The starting design was a nanobody (VHH) directed at acetolactate synthase from Roseobacteraceae, of which the sequence here may be one domain.

Target: MLALTSPALAVDVPSGQPVELQEVLVDNLGTETWLRFRFIAPRIAREWGEIGFADAEPDMVHLCETLALPYIAEYGLKGEVIVISLADRATEFGVADPDATQFFEAYRPVDNTCIWEGL

Starting design: EVQLVESGGGLVQPGGSLTLSCAASGFTVSTYLMAWYRQAPGKKRELVAYISPQGYTRYMDSVKGRFTISRDNAKNSVYLQMNSLRAEDTAVYYCAKIDMDIPSDDRDGYAYWGQGTLVTVSS

In silico complex, binder last:
């Protein structure tokens, strides 16, 4: 597992919710590599947030195409699958947090687009 | 210990219907992304449908309008209603608890899997 630390940058998304990049992970799974872009999106919190999965899914496609693809090109990353995740708070990868709300989707990069992979 | 037990598979004629059930233990189904996958002989396992903690659903294109994923939180169970079945729906169907934010040593480590239930659509 290789972790790439990212600055906390606010990112515009279609829903208008606040989103920040927490970190980027290069996850080698033997014959393929997953590039994990982990974001913080407080408004998806299930107790008080107003953003559900249906509203957040277009945000995740947007993040894949406008942030992840350029990031991959700039840093020369290699990977077959891009995983976009949103959490309502900062979480540690690999550590269960039952109070956190998380959404995620996987995409395959095709040219300058992200195609839903449907793992 | 996480356990997922699928049931409801069987032999059915084209155009028929089946309801698959997934009884879960060791976790609460309403707090995770839950999914049905299927694997036909000689093919890769593919996502069929999922349901989010908030109750939002998504389907692969080939099953939209025919299949419905649902959840019963009181029974800690997930279901797949399959209508208008076709020969190409023949597969082993797996219930899955999706955990994409965890370390994995292989491609299938993003989920906990049941043992599967066989659906055969044949005249």
């Amino acid at each position: 597992m290789l972790a790439l630390t990212s600055p906390a940058l606010a990112v515009d998304v279609p829903s208008g919710q606040p989103v920040e990049l927490q970190e980027v992970l290069v996850d080698n799974l033997g014959t393929e590599t997953w590039l994990r872009f982990r974001f913080i999106a407080p408004r998806i919190a299930r107790e008080w947030g107003e953003i559900g999965f249906a509203d957040a899914e277009p945000d995740m496609v947007h993040l894949c195409e406008t942030l992840a693809l350029p990031y991959i090109a700039e840093y020369g990353l290699k990977g077959e699958v891009i995983v976009i995740s949103l959490a309502d708070r900062a979480t540690e990868f690999g550590v269960a947090d039952p109070d956190a709300t998380q959404f995620f989707e996987a995409y395959r990069p095709v040219d300058n687009t992200c195609i839903w992979e449907g793992l | 210990e996480v356990q997922l037990v699928e049931s409801g598979g069987g032999l059915v004629q084209p155009g028929g219907s089946l309801t698959l059930s997934c009884a879960a233990s060791g976790f609460t189904v309403s707090t995770y992304l839950m999914a049905w996958y299927r694997q036909a002989p000689g093919k890769k396992r593919e996502l069929v449908a999922y349901i989010s903690p908030q109750g939002y659903t998504r389907y692969m294109d080939s099953v939209k309008g025919r299949f419905t994923i649902s959840r019963d939180n009181a029974k800690n169970s997930v279901y797949l209603q399959m209508n208008s079945l076709r020969a190409e729906d023949t597969a082993v169907y797996y219930c899955a608890k999706i955990d994409m934010d965890i370390p994995s040593d292989d491609r299938d480590g993003y989920a906990y899997w049941g043992q599967g239930t066989l659906v055969t659509v044949s005249s």

All structures and effects described here were predicted by computation, and none was checked by experiment. Residues are numbered sequentially along each chain, not by an antibody scheme, and belong to the binder unless marked as the target's.

CDR2 lay against target F53, A54 and F103, with R58 forming salt bridges to target E57 and E105. In CDR3, I98 and M100 covered target F104, D101 paired with target R38, and R107 and Y110 rested on target W34. Framework residues Y37 and L47 met the target's C-terminal end. This was the first working design, the best so far, on which a candidate was built and against which it was judged.

## Candidate 1: P103->A and R107->S

Together, P103->A and R107->S in CDR3 reduced predicted binding. P103 had lain against target F93 and G94, while R107 had touched target W34 and formed salt bridges with target E32 and E117. The smaller side chains may have given up these contacts, but the candidate could not be placed reliably, and neither replacement could be blamed alone.

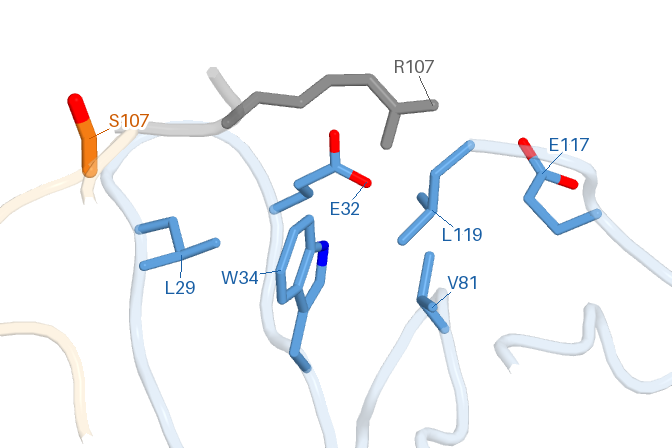
R107->S laid onto the earlier pose near target E32, W34 and E117, with the old side chain gray, the new one orange and target residues blue. Each close-up shows one of several predicted models, with close polar atoms joined by dashes; some don't hold up in repeat predictions, and the text doesn't count them.

## Candidate 2: Y56->E and D101->K

Combining Y56->E in CDR2 with D101->K in CDR3 was predicted to be harmful. Y56 had covered target F53 and A54. D101 had paired with target R38 and hydrogen-bonded to target Q102. No dependable pose emerged, so lost aromatic packing, a positive charge facing target R38, or both could have been responsible.

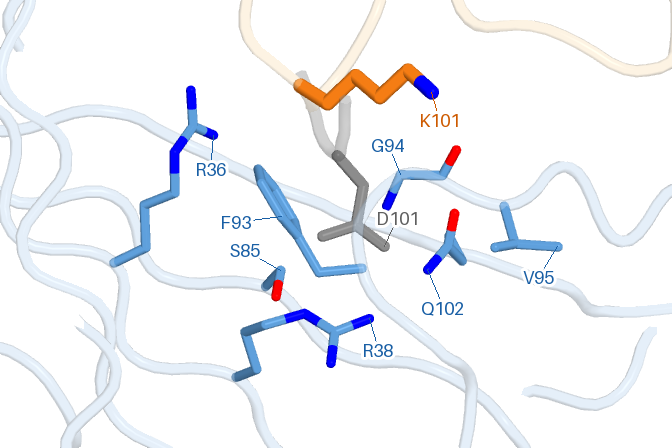
D101->K laid onto the earlier pose, with target R38, F93, G94 and Q102.

## Candidate 3: D101->R

D101->R alone reduced predicted binding, so the starting design remained the working design. The new pose was uncertain, but charge offered a likely explanation: aspartate complemented target R38, whereas a longer, positive arginine would tend to repel it.

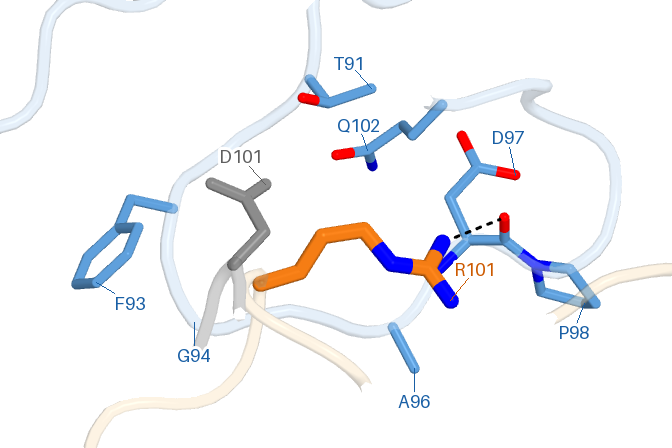
D101->R with target F93, G94, D97 and Q102.

## Candidate 4: R58->G and P103->L

Predicted binding was reduced by R58->G in CDR2 together with P103->L in CDR3. Glycine could supply neither the salt bridges of R58 nor its contact with target W116, and leucine removed a rigid proline beside target F93 and G94. The complex was not modelled with confidence, and the two effects could not be separated.

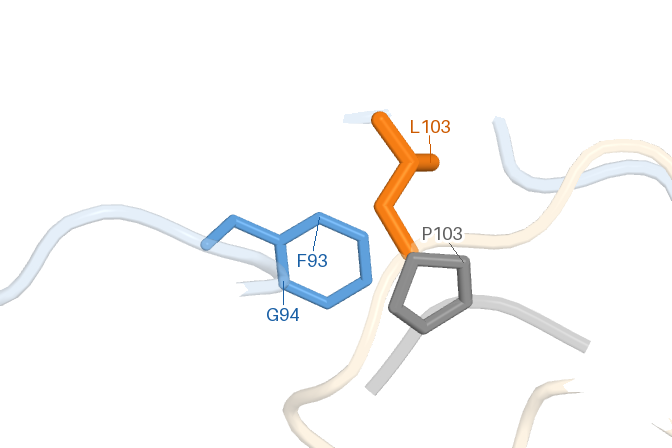
P103->L beside target F93 and G94.

## Candidate 5: L33->Y and Q54->D

The pair L33->Y in CDR1 and Q54->D in CDR2 improved predicted binding. L33 had only grazed target F104. Y33 reached target F53, F103, F104 and L119, and hydrogen-bonded to the backbone of target F104. D54 kept the glutamine's contact with target F103 and added target G52 and F53, with a hydrogen bond to the latter's backbone.

A large ring plausibly filled this aromatic patch better, and both new side chains found backbone partners, though their separate shares were unknown. Both were carried into the working design.

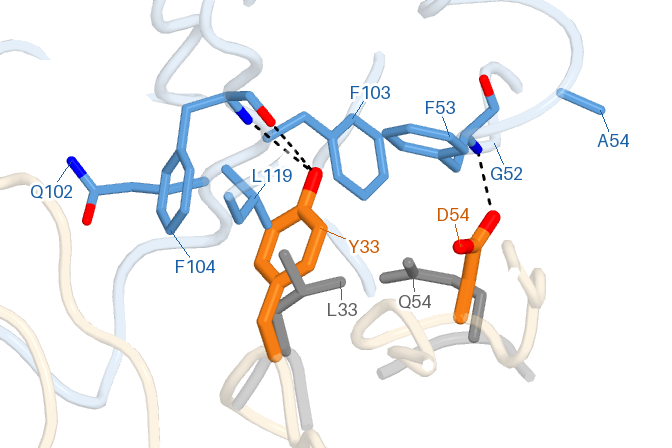
L33->Y and Q54->D among target G52, F53, F103, F104 and L119.

## Candidate 6: I102->T

I102->T in CDR3 left predicted binding unchanged and was not kept. Both side chains merely brushed target R36, F93 and G94, so there was apparently little hydrophobic contact to lose.

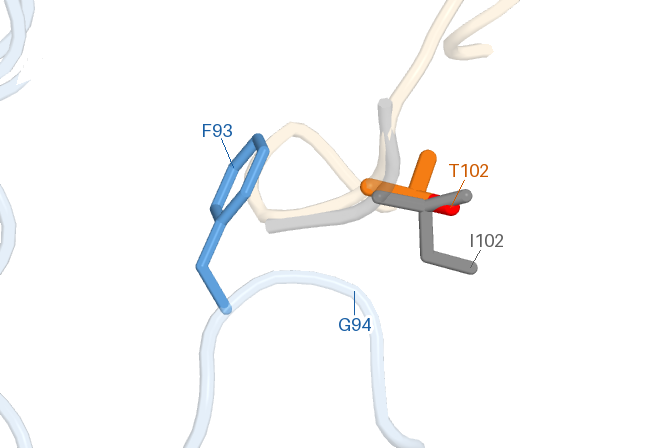
I102->T near target F93 and G94.

## Candidate 7: R107->F

R107->F was predicted to be harmless. In the working design, R107 touched target W34, formed a salt bridge with target E117 and hydrogen-bonded to the backbone of target G118, but also sat near the positive target R108. F107 made no lasting contact, while I102 settled against target G94, V95 and A96. That packing, or relief from repulsion, may have offset the losses. Arginine stayed.

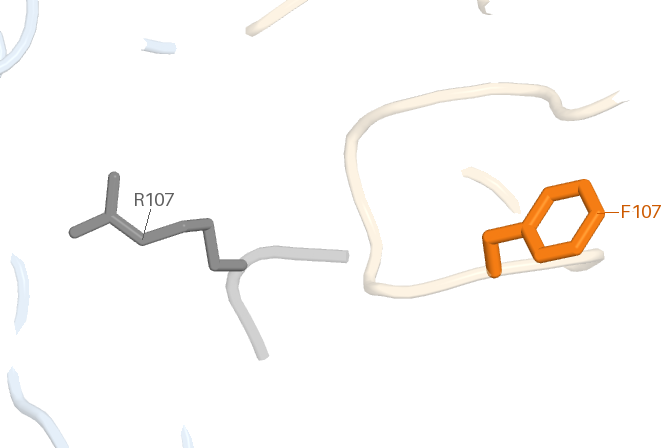
R107->F with the old binder laid onto the new pose and no target residue near enough to draw.

## Candidate 8: Y110->R

With Y110->R in CDR3, predicted binding was unchanged. Tyrosine had lain against target L29, W34 and R36, hydrogen-bonding to target D27 and R36. Arginine kept the contact with target W34 and bonded to the backbone of target L119, perhaps trading one adequate arrangement for another. The working design retained Y110.

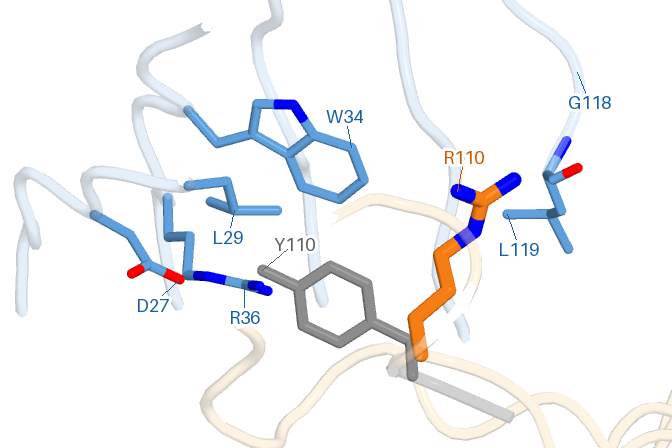
Y110->R with target D27, L29, W34, R36 and L119.

## Candidate 9: R107->D

The charge reversal R107->D made no appreciable difference to predicted binding and was set aside. Aspartate held none of the arginine's contacts, while nearby D101 gained a hydrogen bond to target T91 and lost its packing with target F93. The salt bridge to target E117 therefore seemed dispensable, as ion pairs exposed to water often are.

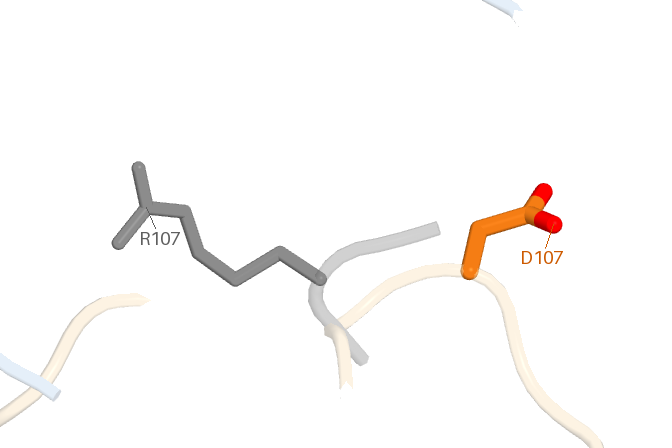
R107->D with the old binder laid onto the new pose and no target residue within drawing range.

## Candidate 10: R58->Y

R58->Y greatly reduced predicted binding. Arginine had paired with target E57 and E105 and leaned on target W116, whereas the tyrosine candidate had no trustworthy pose. A neutral ring probably could not stand in for a flexible positive side chain at this acidic patch, a reading consistent with candidate 4.

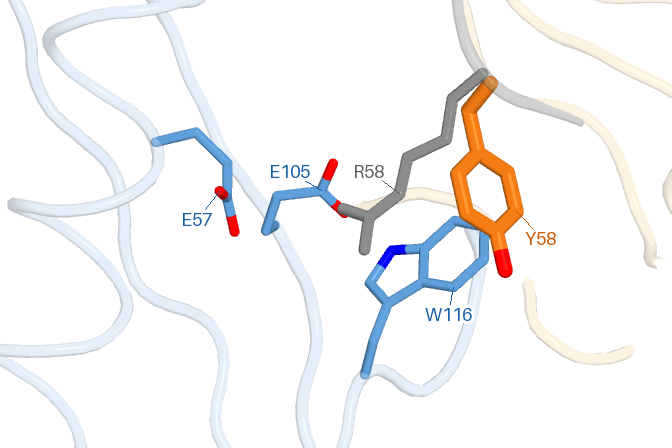
R58->Y laid onto the earlier pose, with target E57, E105 and W116.

## Candidate 11: I102->S

I102->S was predicted to be harmless, and was not adopted. Like isoleucine and threonine, serine only skimmed target R36, F93 and G94, again suggesting that this side chain contributed little.

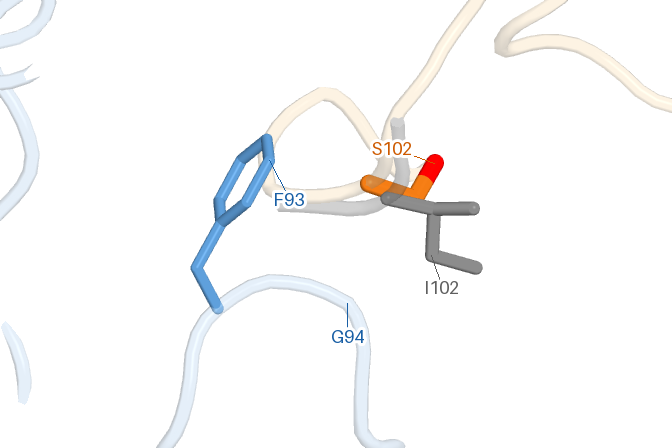
I102->S near target F93 and G94.

## Candidate 12: R107->Y

Predicted binding was unchanged after R107->Y. Tyrosine left the arginine's partners to lie against target L29 and G30 and hydrogen-bond to target T31. Phenylalanine and aspartate had done about as well without steady contacts, so these new ones probably added little. R107 remained.

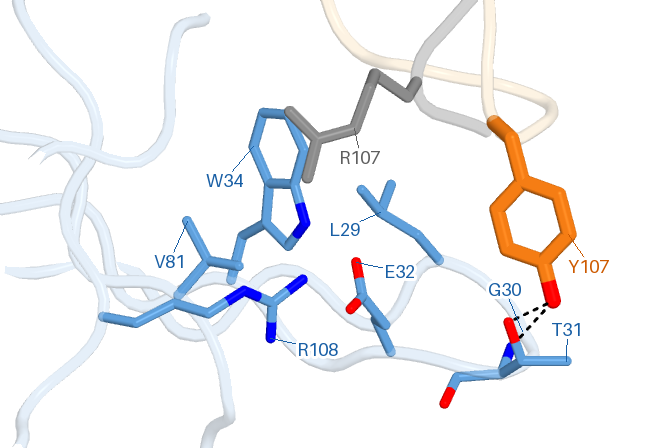
R107->Y with target L29, G30, T31 and W34.

## Candidate 13: S52->W

S52->W in CDR2 had a neutral effect on predicted binding and was not carried forward. Tryptophan kept the serine's contact with target F53 and reached target F103. However, P53 lost contact with target F103, and Y33 and Y50 with target L119, so the added bulk may have cost its neighbours as much as it gained.

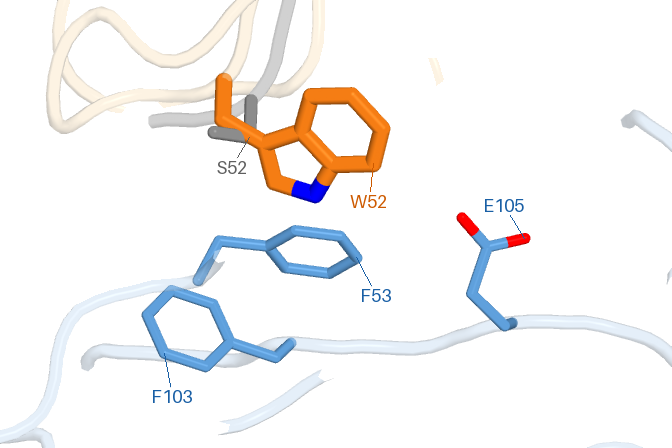
S52->W with target F53, F103 and E105.

## Candidate 14: Y59->D

Y59->D in CDR2 greatly improved predicted binding and entered the working design. Tyrosine had made only glancing contact with target W116, and aspartate had no persistent partner. Elsewhere, Y33 lost contact with target L119, while the Y50 hydrogen bond and R58 salt bridge to target E105 disappeared. The contacts did not explain the gain.

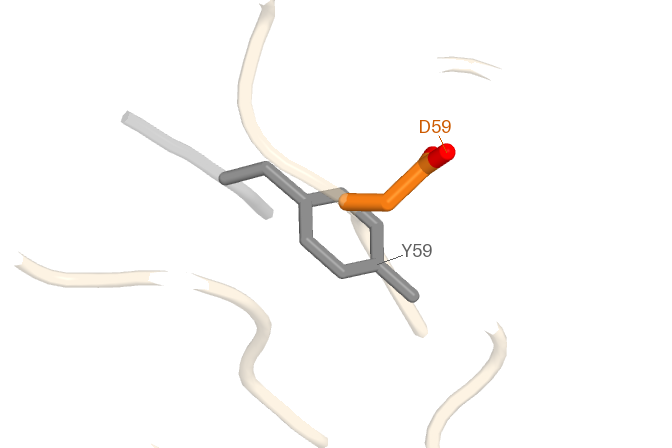
Y59->D, with no target residue close enough to show.

## Candidate 15: S52->T

S52->T was predicted to be helpful and was kept. Threonine lay against target F53 as serine had, while Y33 regained contact with target L119 and L47 also reached it. The extra methyl group may have tightened the fit without the disturbance that accompanied tryptophan.

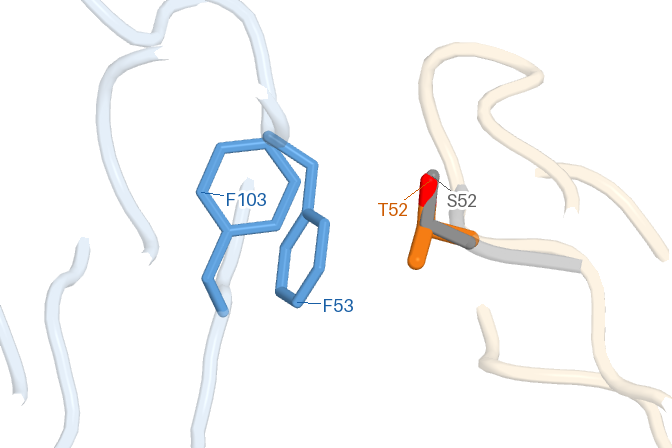
S52->T beside target F53 and F103.

## The resulting design

Candidate 15 ranked best overall. It carried L33->Y, S52->T, Q54->D and Y59->D, and its predicted binding was greatly improved over the start, with a confidently modelled interface.

Final design: EVQLVESGGGLVQPGGSLTLSCAASGFTVSTYYMAWYRQAPGKKRELVAYITPDGYTRDMDSVKGRFTISRDNAKNSVYLQMNSLRAEDTAVYYCAKIDMDIPSDDRDGYAYWGQGTLVTVSS

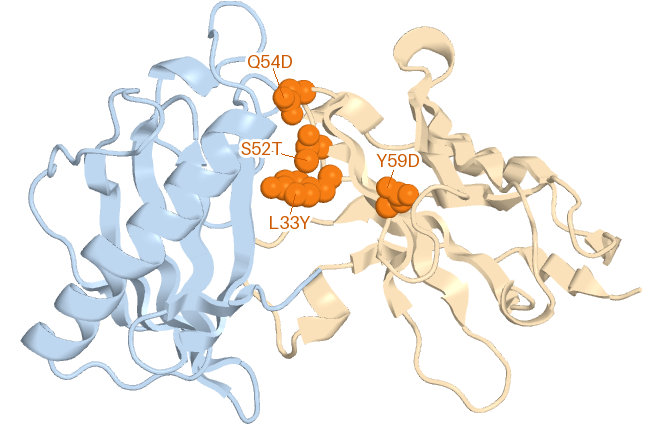
The whole final complex, with the target pale blue, the binder pale orange and side chains that differ from the start as orange spheres.

## What the predictions favored

The predictions favored a binder that covered the hydrophobic surface of target F53, F103, F104 and L119 with aromatic and aliphatic side chains, here Y33, Y50, Y56, I98 and M100. Tyrosine at 33 and aspartate at 54 were favored as a pair, each hydrogen-bonding to the target's backbone. Position 52 did best with compact threonine, and position 59 strongly preferred aspartate to tyrosine for reasons that remained unclear.

They also favored matched charges beside that surface: arginine at 58 facing target E57, and aspartate at 101 facing target R38. The clearest things to avoid were tyrosine in place of R58 and a positive charge at 101. Keeping Y56 and P103 looked prudent, although they were replaced only alongside other residues. Positions 102, 107 and 110 tolerated every single replacement tried, but none improved predicted binding.